Shaping a nanobody against an ArnR1-like winged helix protein

How can a binder cover greasy side chains while also satisfying the charges and hydrogen-bonding groups around them? That is the problem posed by this site on an ArnR1-like winged helix-turn-helix domain-containing protein from a Candidatus Bathyarchaeota archaeon. All structures here are computed, and each outcome is a prediction from a modelled interface, not a measurement.

The target, possibly a single domain of the protein: MLKRYIKEIYPRAYMNKVKDNPLKIKMKLENICVAHSFFILSALKLNSNPLSIPEIAREISRLTMGKITLQDQQARGPTQTLAKRGLLREIPTYYGSRKITKYVITPLGLRYLDALERFLEALKD

The starting nanobody: EVQLQASGGGLVQAGGSLRLSCAASRSLSDFFRLGWYRQAPGKQRELVASIWDGEDIVYPDSVKGRFAISRDNAENTVYLQMNSLKPEDTAVYYCNTMDEKGNNFWGQGTQVTVSS

The two are predicted to dock like this:
């Protein structure tokens, strides 16, 4: 399922019947955010451990066999936004005085991911 | 340090029921997440049921309506009641807990085999 979304569904759902105007540019950016959210939530659902932002980025690359790669900076904003919306839980982890925030998908995040998967599957048809 | 001891697996015919138990060596209130996972041969481990913050329960669609997670805080035990079992439920089942620091604790698996 995840591999199919990466290769077949995401690019086509993004492209068609869009004319260049400010509203459609916003829809393109929102579709990109949905795709980033999908991969971040999927990585955290499939990994039972809390993950930091660099670990989330690595997990996305591992799960997609390198087809989708996010730099740490590219993953940071979407991950923080998902946490602010309650889709992820922040777990502060301390190594001495150094703090590293890790993330776990929440029940709301799992329900949202489930809805995203159904939506993306429906677009395929 | 947390010890989790899962039991209750076995062989059952399709349509049957099993109840898994997971005894914890610490109070269940120490954990914000309690859960059961399963792994069939050649497949990725998947969530079967979880309780969050003592009250928010999550099931994937594949088991919703057939499985029920519960807990007994006095006995420090988490349960998974599995009804209407199907051959595709065949897997090793693992109990899992997570504390507020994000530490994951896993029990040893218990085999569930559902024959047609």
């Amino acid at each position: 399922m995840l591999k199919r979304y990466i290769k077949e569904i995401y690019p086509r759902a993004y492209m068609n019947k869009v004319k260049d105007n400010p509203l459609k540019i916003k829809m393109k950016l929102e579709n990109i955010c949905v795709a980033h959210s999908f991969f971040i939530l999927s990585a955290l659902k499939l990994n039972s451990n809390p993950l930091s932002i660099p670990e989330i980025a690595r997990e996305i690359s591992r799960l997609t066999m390198g087809k989708i790669t996010l730099q740490d900076q590219q993953a940071r904003g979407p991950t923080q936004t998902l946490a602010k919306r309650g889709l992820l839980r922040e777990i502060p982890t301390y190594y001495g005085s150094r703090k590293i925030t890790k993330y776990v998908i929440t029940p709301l995040g799992l329900r949202y991911l489930d809805a995203l998967e159904r939506f993306l599957e429906a677009l395929k048809d | 340090e947390v010890q989790l001891q899962a039991s209750g697996g076995g062989l059952v015919q399709a349509g049957g029921s099993l109840r898994l138990s997971c005894a914890a060596s610490r109070s269940l209130s120490d954990f914000f997440r309690l859960g059961w996972y399963r792994q069939a041969p050649g497949k990725q481990r998947e969530l079967v049921a979880s309780i969050w913050d003592g009250e928010d329960i999550v099931y994937p669609d594949s088991v919703k309506g057939r499985f029920a997670i519960s807990r007994d805080n006095a006995e420090n035990t988490v349960y998974l009641q599995m009804n209407s079992l199907k051959p595709e439920d065949t897997a090793v089942y693992y109990c899992n807990t997570m504390d507020e620091k994000g530490n994951n604790f896993w029990g040893q698996g218990t085999q569930v085999t559902v024959s047609s």

Numbering runs sequentially along each chain rather than by an antibody scheme. The target offers nonpolar V104, I105, P107 and L110, basic K45 and R89, and a polar loop bearing S48 and N49. At the start, the binder's CDR2 loop lies over the nonpolar patch, while its R33 and N104 hydrogen-bond to the polar loop. Each round alters the running best and is compared with it.

What do W52Y + D56V, both in CDR2, do to the starting design?

Prediction: They are predicted to strengthen binding greatly. Tryptophan lay across target V104 through P107, whereas the smaller tyrosine rests on I105 and L110. Valine gives up aspartate's salt bridge to target R111, keeps P107 and adds L110, plausibly a better match for this greasy surface. The binder shifts, losing its D53 salt bridge to target R89 and gaining a Q44 hydrogen bond to target R62. The pair shares the credit and is carried forward.

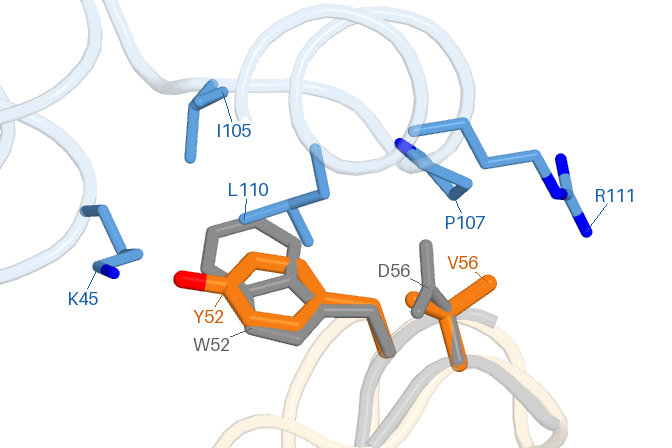
W52Y + D56V near target I105, P107, L110 and R111, with old side chains gray, new ones orange and the target blue. Throughout, dashed lines are the polar contacts of just the one model drawn; only those that persist from model to model count as bonds in the text.

What about F32Y + V56D + K101D + N104Q?

Prediction: This set is predicted to be very harmful. With no reliable placement of the binder, its new contacts are unknown. Returning a charge beside target P107 and L110 may hurt, as may lengthening binder N104, which hydrogen-bonded to target S48 and N49. The running best stands.

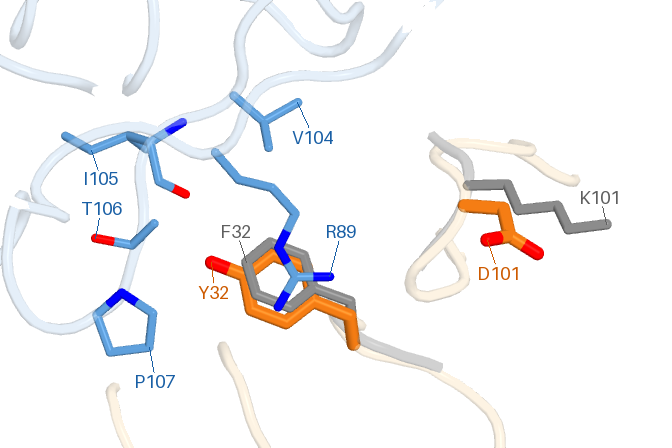
F32Y + K101D with target R89 and V104 through P107.

How does R33L + N104S fare?

Prediction: Binding is predicted to weaken sharply, so neither is kept. Both original side chains hydrogen-bonded to the backbone of target S48. Leucine's side chain cannot, and serine may be too short, though the modelled complex is too uncertain to confirm this.

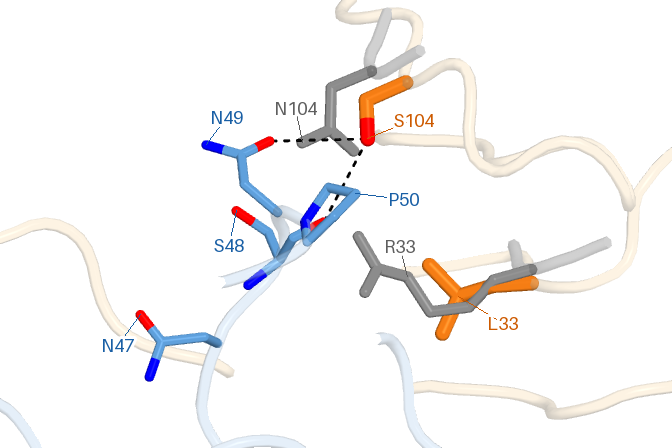
R33L + N104S beside target N47 through P50.

What happens with F32Y + R33K + Y52F + G102S?

Prediction: The combination is predicted to weaken binding greatly and is dropped. No dependable binding geometry emerges. Lysine lacks arginine's broad hydrogen-bonding group for target S48, and phenylalanine removes a hydroxyl near target I105 and L110, but no single substitution can be blamed.

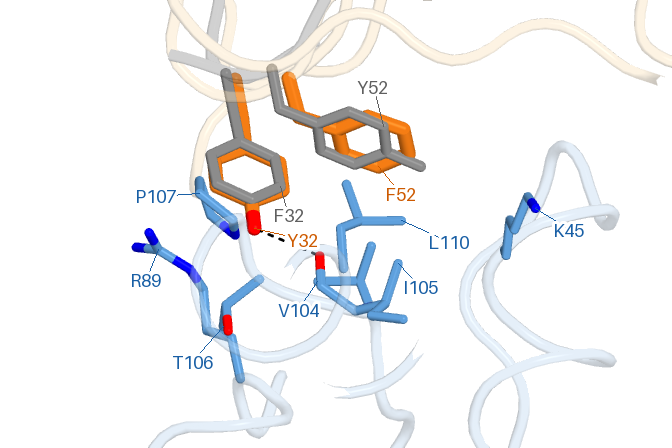
F32Y + Y52F among target R89, I105, P107 and L110.

And G102P + N104D, in CDR3?

Prediction: These are predicted to be strongly harmful and are discarded. Binder G102 only grazed target P50 and I91, but proline restricts the backbone, and aspartate removes the amide donor facing target S48. Both explanations are inferences, since the variant's position is unresolved.

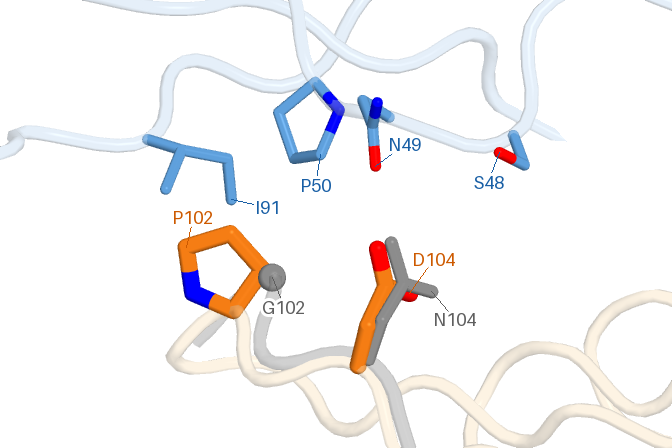
G102P + N104D near target S48, N49, P50 and I91.

What comes of D53F + V58W?

Prediction: Much weaker binding is predicted, leaving the running best unchanged. Binder D53 touched target P107, and V58 sat against target K45 and L110. Two aromatic rings may crowd these spots, although there is no trustworthy arrangement to inspect.

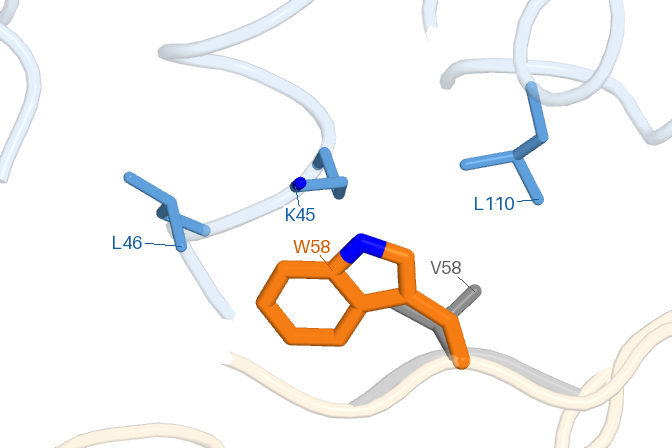
V58W beside target K45, L46 and L110.

How does the design respond to V56L + E100L?

Prediction: The pair is predicted to weaken binding and is set aside. Binder L56 meets target P107 and L110 just as valine did. L100, however, loses glutamate's salt bridge to target R89 and only skims it, while binder F32 also loses that arginine. Leaving R89 without this polar partner is a likely cost.

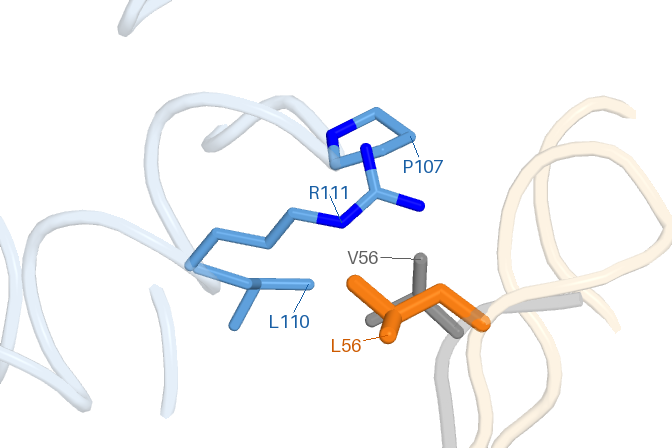
V56L with target P107, L110 and R111.

What follows from Y52D + G102Y?

Prediction: They are predicted to do considerable harm, and neither stays. Aspartate puts a charge where a ring covered target I105 and L110, and tyrosine adds bulk near target P50 and I91. Either could explain why the model cannot seat the binder convincingly.

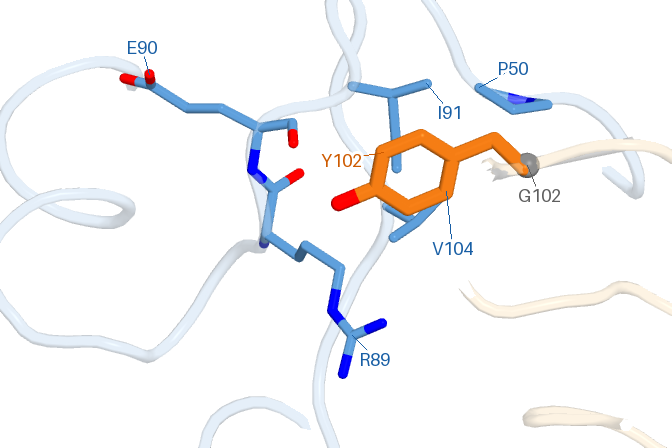
G102Y near target P50, R89 and I91.

What is the effect of G102H + N104P?

Prediction: This round is predicted to weaken binding severely and is not retained. The new contacts cannot be read, but proline has no side-chain amide to replace asparagine's bonds to target S48 and N49, and histidine may not fit where glycine did.

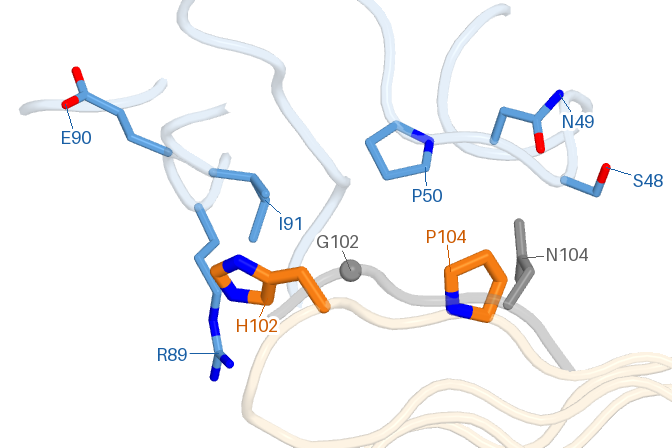
G102H + N104P beside target S48, N49, P50 and I91.

How about Y52T + K101I?

Prediction: A large loss of binding is predicted, so the running best holds. Binder K101 merely brushed target I91, whereas Y52 covered target I105 and L110. Threonine's shorter reach is therefore the likelier problem, though the binder's orientation is uncertain.

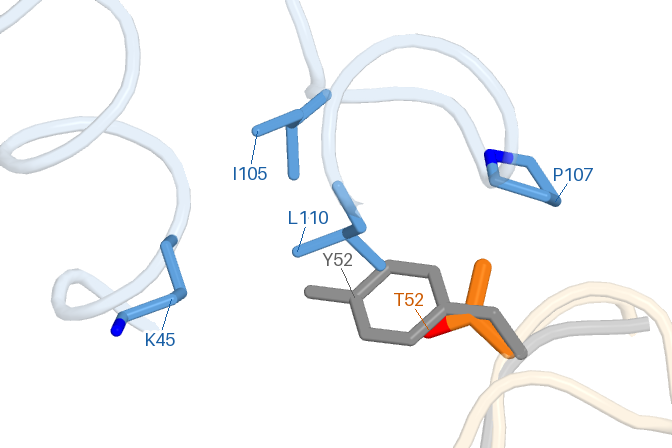
Y52T with target I105, P107 and L110.

Where do F32Y + R33Y + V58I lead?

Prediction: The trio is predicted to be very harmful and is left behind, with no credible docked structure. Tyrosine may fail to reproduce binder R33's hydrogen bond to target S48. Every replacement of R33 has fared badly, but always alongside other substitutions.

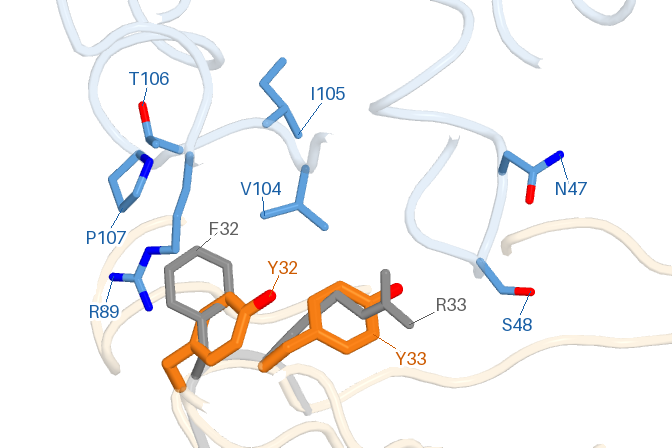
F32Y + R33Y near target S48, R89 and I105.

What do V56R + V58M + G102S bring?

Prediction: They are predicted to weaken binding markedly and are rejected. The binder sits differently: R56 leaves target P107 and L110 to pair with D114, close to the like-charged R118. Binder M58 keeps target K45 but loses L110, and S102 meets target T106. The new salt bridge apparently cannot repay the lost nonpolar contact.

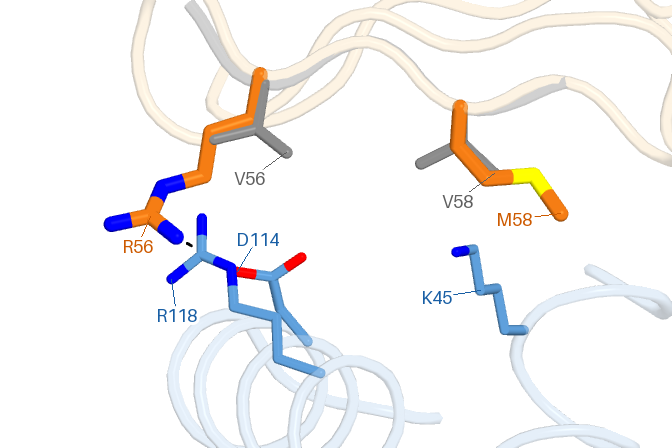
V56R + V58M with target K45, D114 and R118.

How do F32Y + E55D + I57K turn out?

Prediction: These are predicted to be helpful, and all three join the running best. Phenylalanine touched target R89 and P107; tyrosine lies against R89 and V104 and hydrogen-bonds to the I105 backbone. Binder positions 55 and 57 make no lasting target contact before or after. The new bond is a plausible but unisolated cause, and it suggests that earlier sets containing F32Y suffered from their other substitutions.

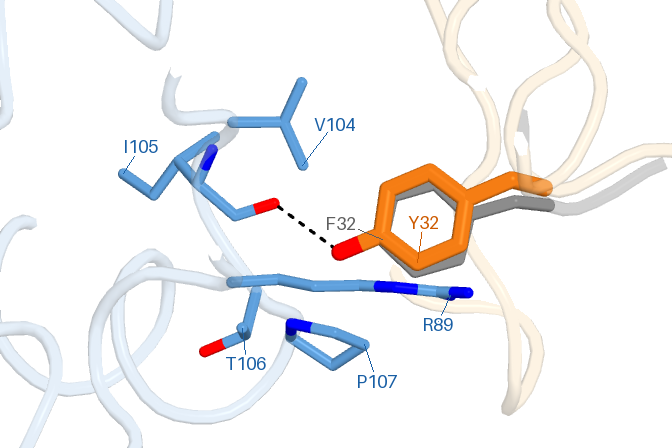
F32Y beside target R89, V104 and I105.

What results from L34V + D53E + V58T + E100Q?

Prediction: The set is predicted to strengthen binding and is carried forward. Glutamine swaps the salt bridge to target R89 for a hydrogen bond and keeps the backbone bond, so a polar partner may suffice there without a charge. Threonine preserves valine's contacts with target K45 and L110, while binder L47 and the Y59 backbone newly engage K45. Binder position 34 stays off the interface and 53 remains marginal. The credit cannot be divided.

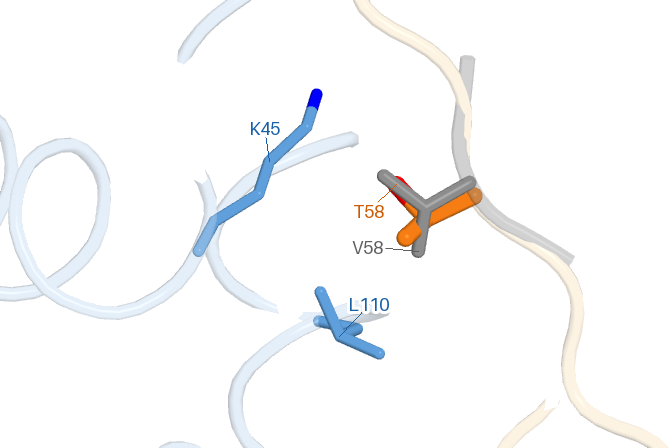
V58T with target K45 and L110.

What about Y32D + Y52L + E53N?

Prediction: Binding is predicted to weaken greatly, and the set is dropped. Binder D32 forms a salt bridge with target R89 but forfeits V104 and the I105 hydrogen bond. Binder L52 trades target I105 for T106 and P107, and N53 settles against P107. The recently gained contacts with target K45 vanish too. Charge pairing again seems poor compensation for a close fit.

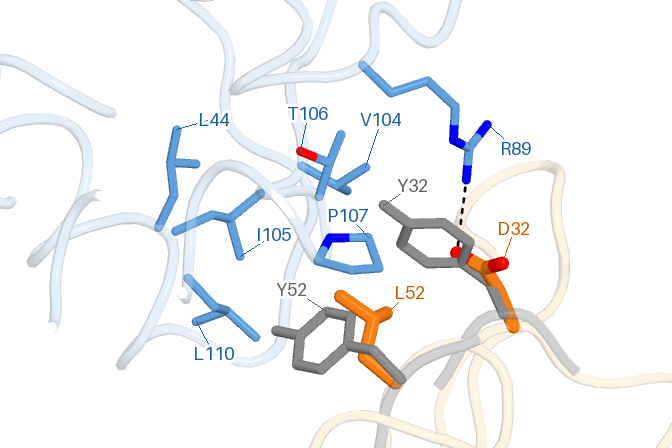
Y32D + Y52L among target R89, I105, P107 and L110.

How does Y32I + K101R + G102S compare?

Prediction: It is predicted to be harmful and is not adopted. Isoleucine hardly reaches target R89 and loses tyrosine's hold on V104 and I105, probably the main cost. Binder R101 drifts from target I91 as S102 moves against it, and binder Q100 loses a hydrogen bond to R89.

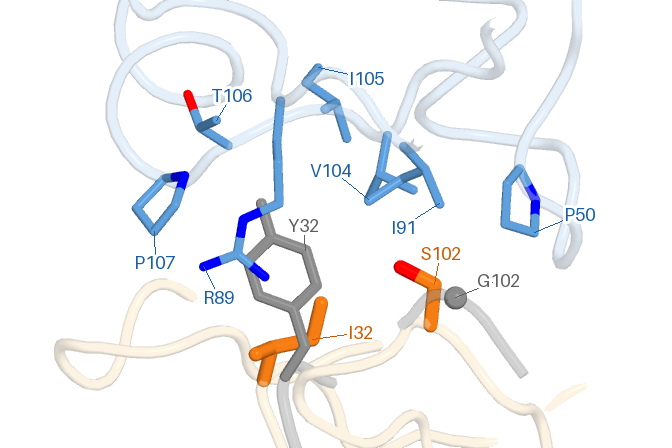
Y32I + G102S near target R89, I91, V104 and I105.

The best design overall carries F32Y + L34V + W52Y + D53E + E55D + D56V + I57K + V58T + E100Q. It is predicted to bind far better than the start, through a confidently modelled interface.

Its sequence: EVQLQASGGGLVQAGGSLRLSCAASRSLSDFYRVGWYRQAPGKQRELVASIYEGDVKTYPDSVKGRFAISRDNAENTVYLQMNSLKPEDTAVYYCNTMDQKGNNFWGQGTQVTVSS

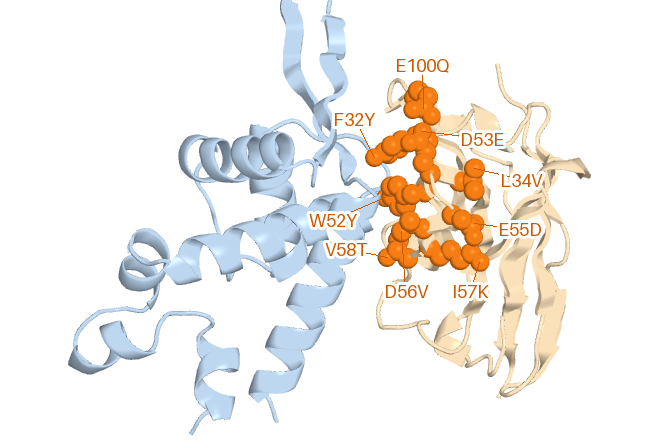
The final complex, with the target pale blue, the binder pale orange and side chains that differ from the start as orange spheres.

What, then, does this target want? On its nonpolar patch, the predictions favor an aromatic binder Y52 against I105 and L110, a compact nonpolar V56 against P107 and L110, and a small branched residue at binder position 58. Around target R89, they favor binder Y32, which combines ring contact with a hydrogen bond to the I105 backbone, and a polar partner such as glutamine or glutamate at binder position 100. At the target's S48 loop, they favor keeping the binder's hydrogen-bonding R33 and N104, supported by Y37, M98 and W106.

The predictions disfavor designs with charge at binder positions 52 or 56, extra bulk at 58, no ring at 32, or replacements for R33, G102 or N104. Because every substitution came with others, these preferences are inferences from combinations.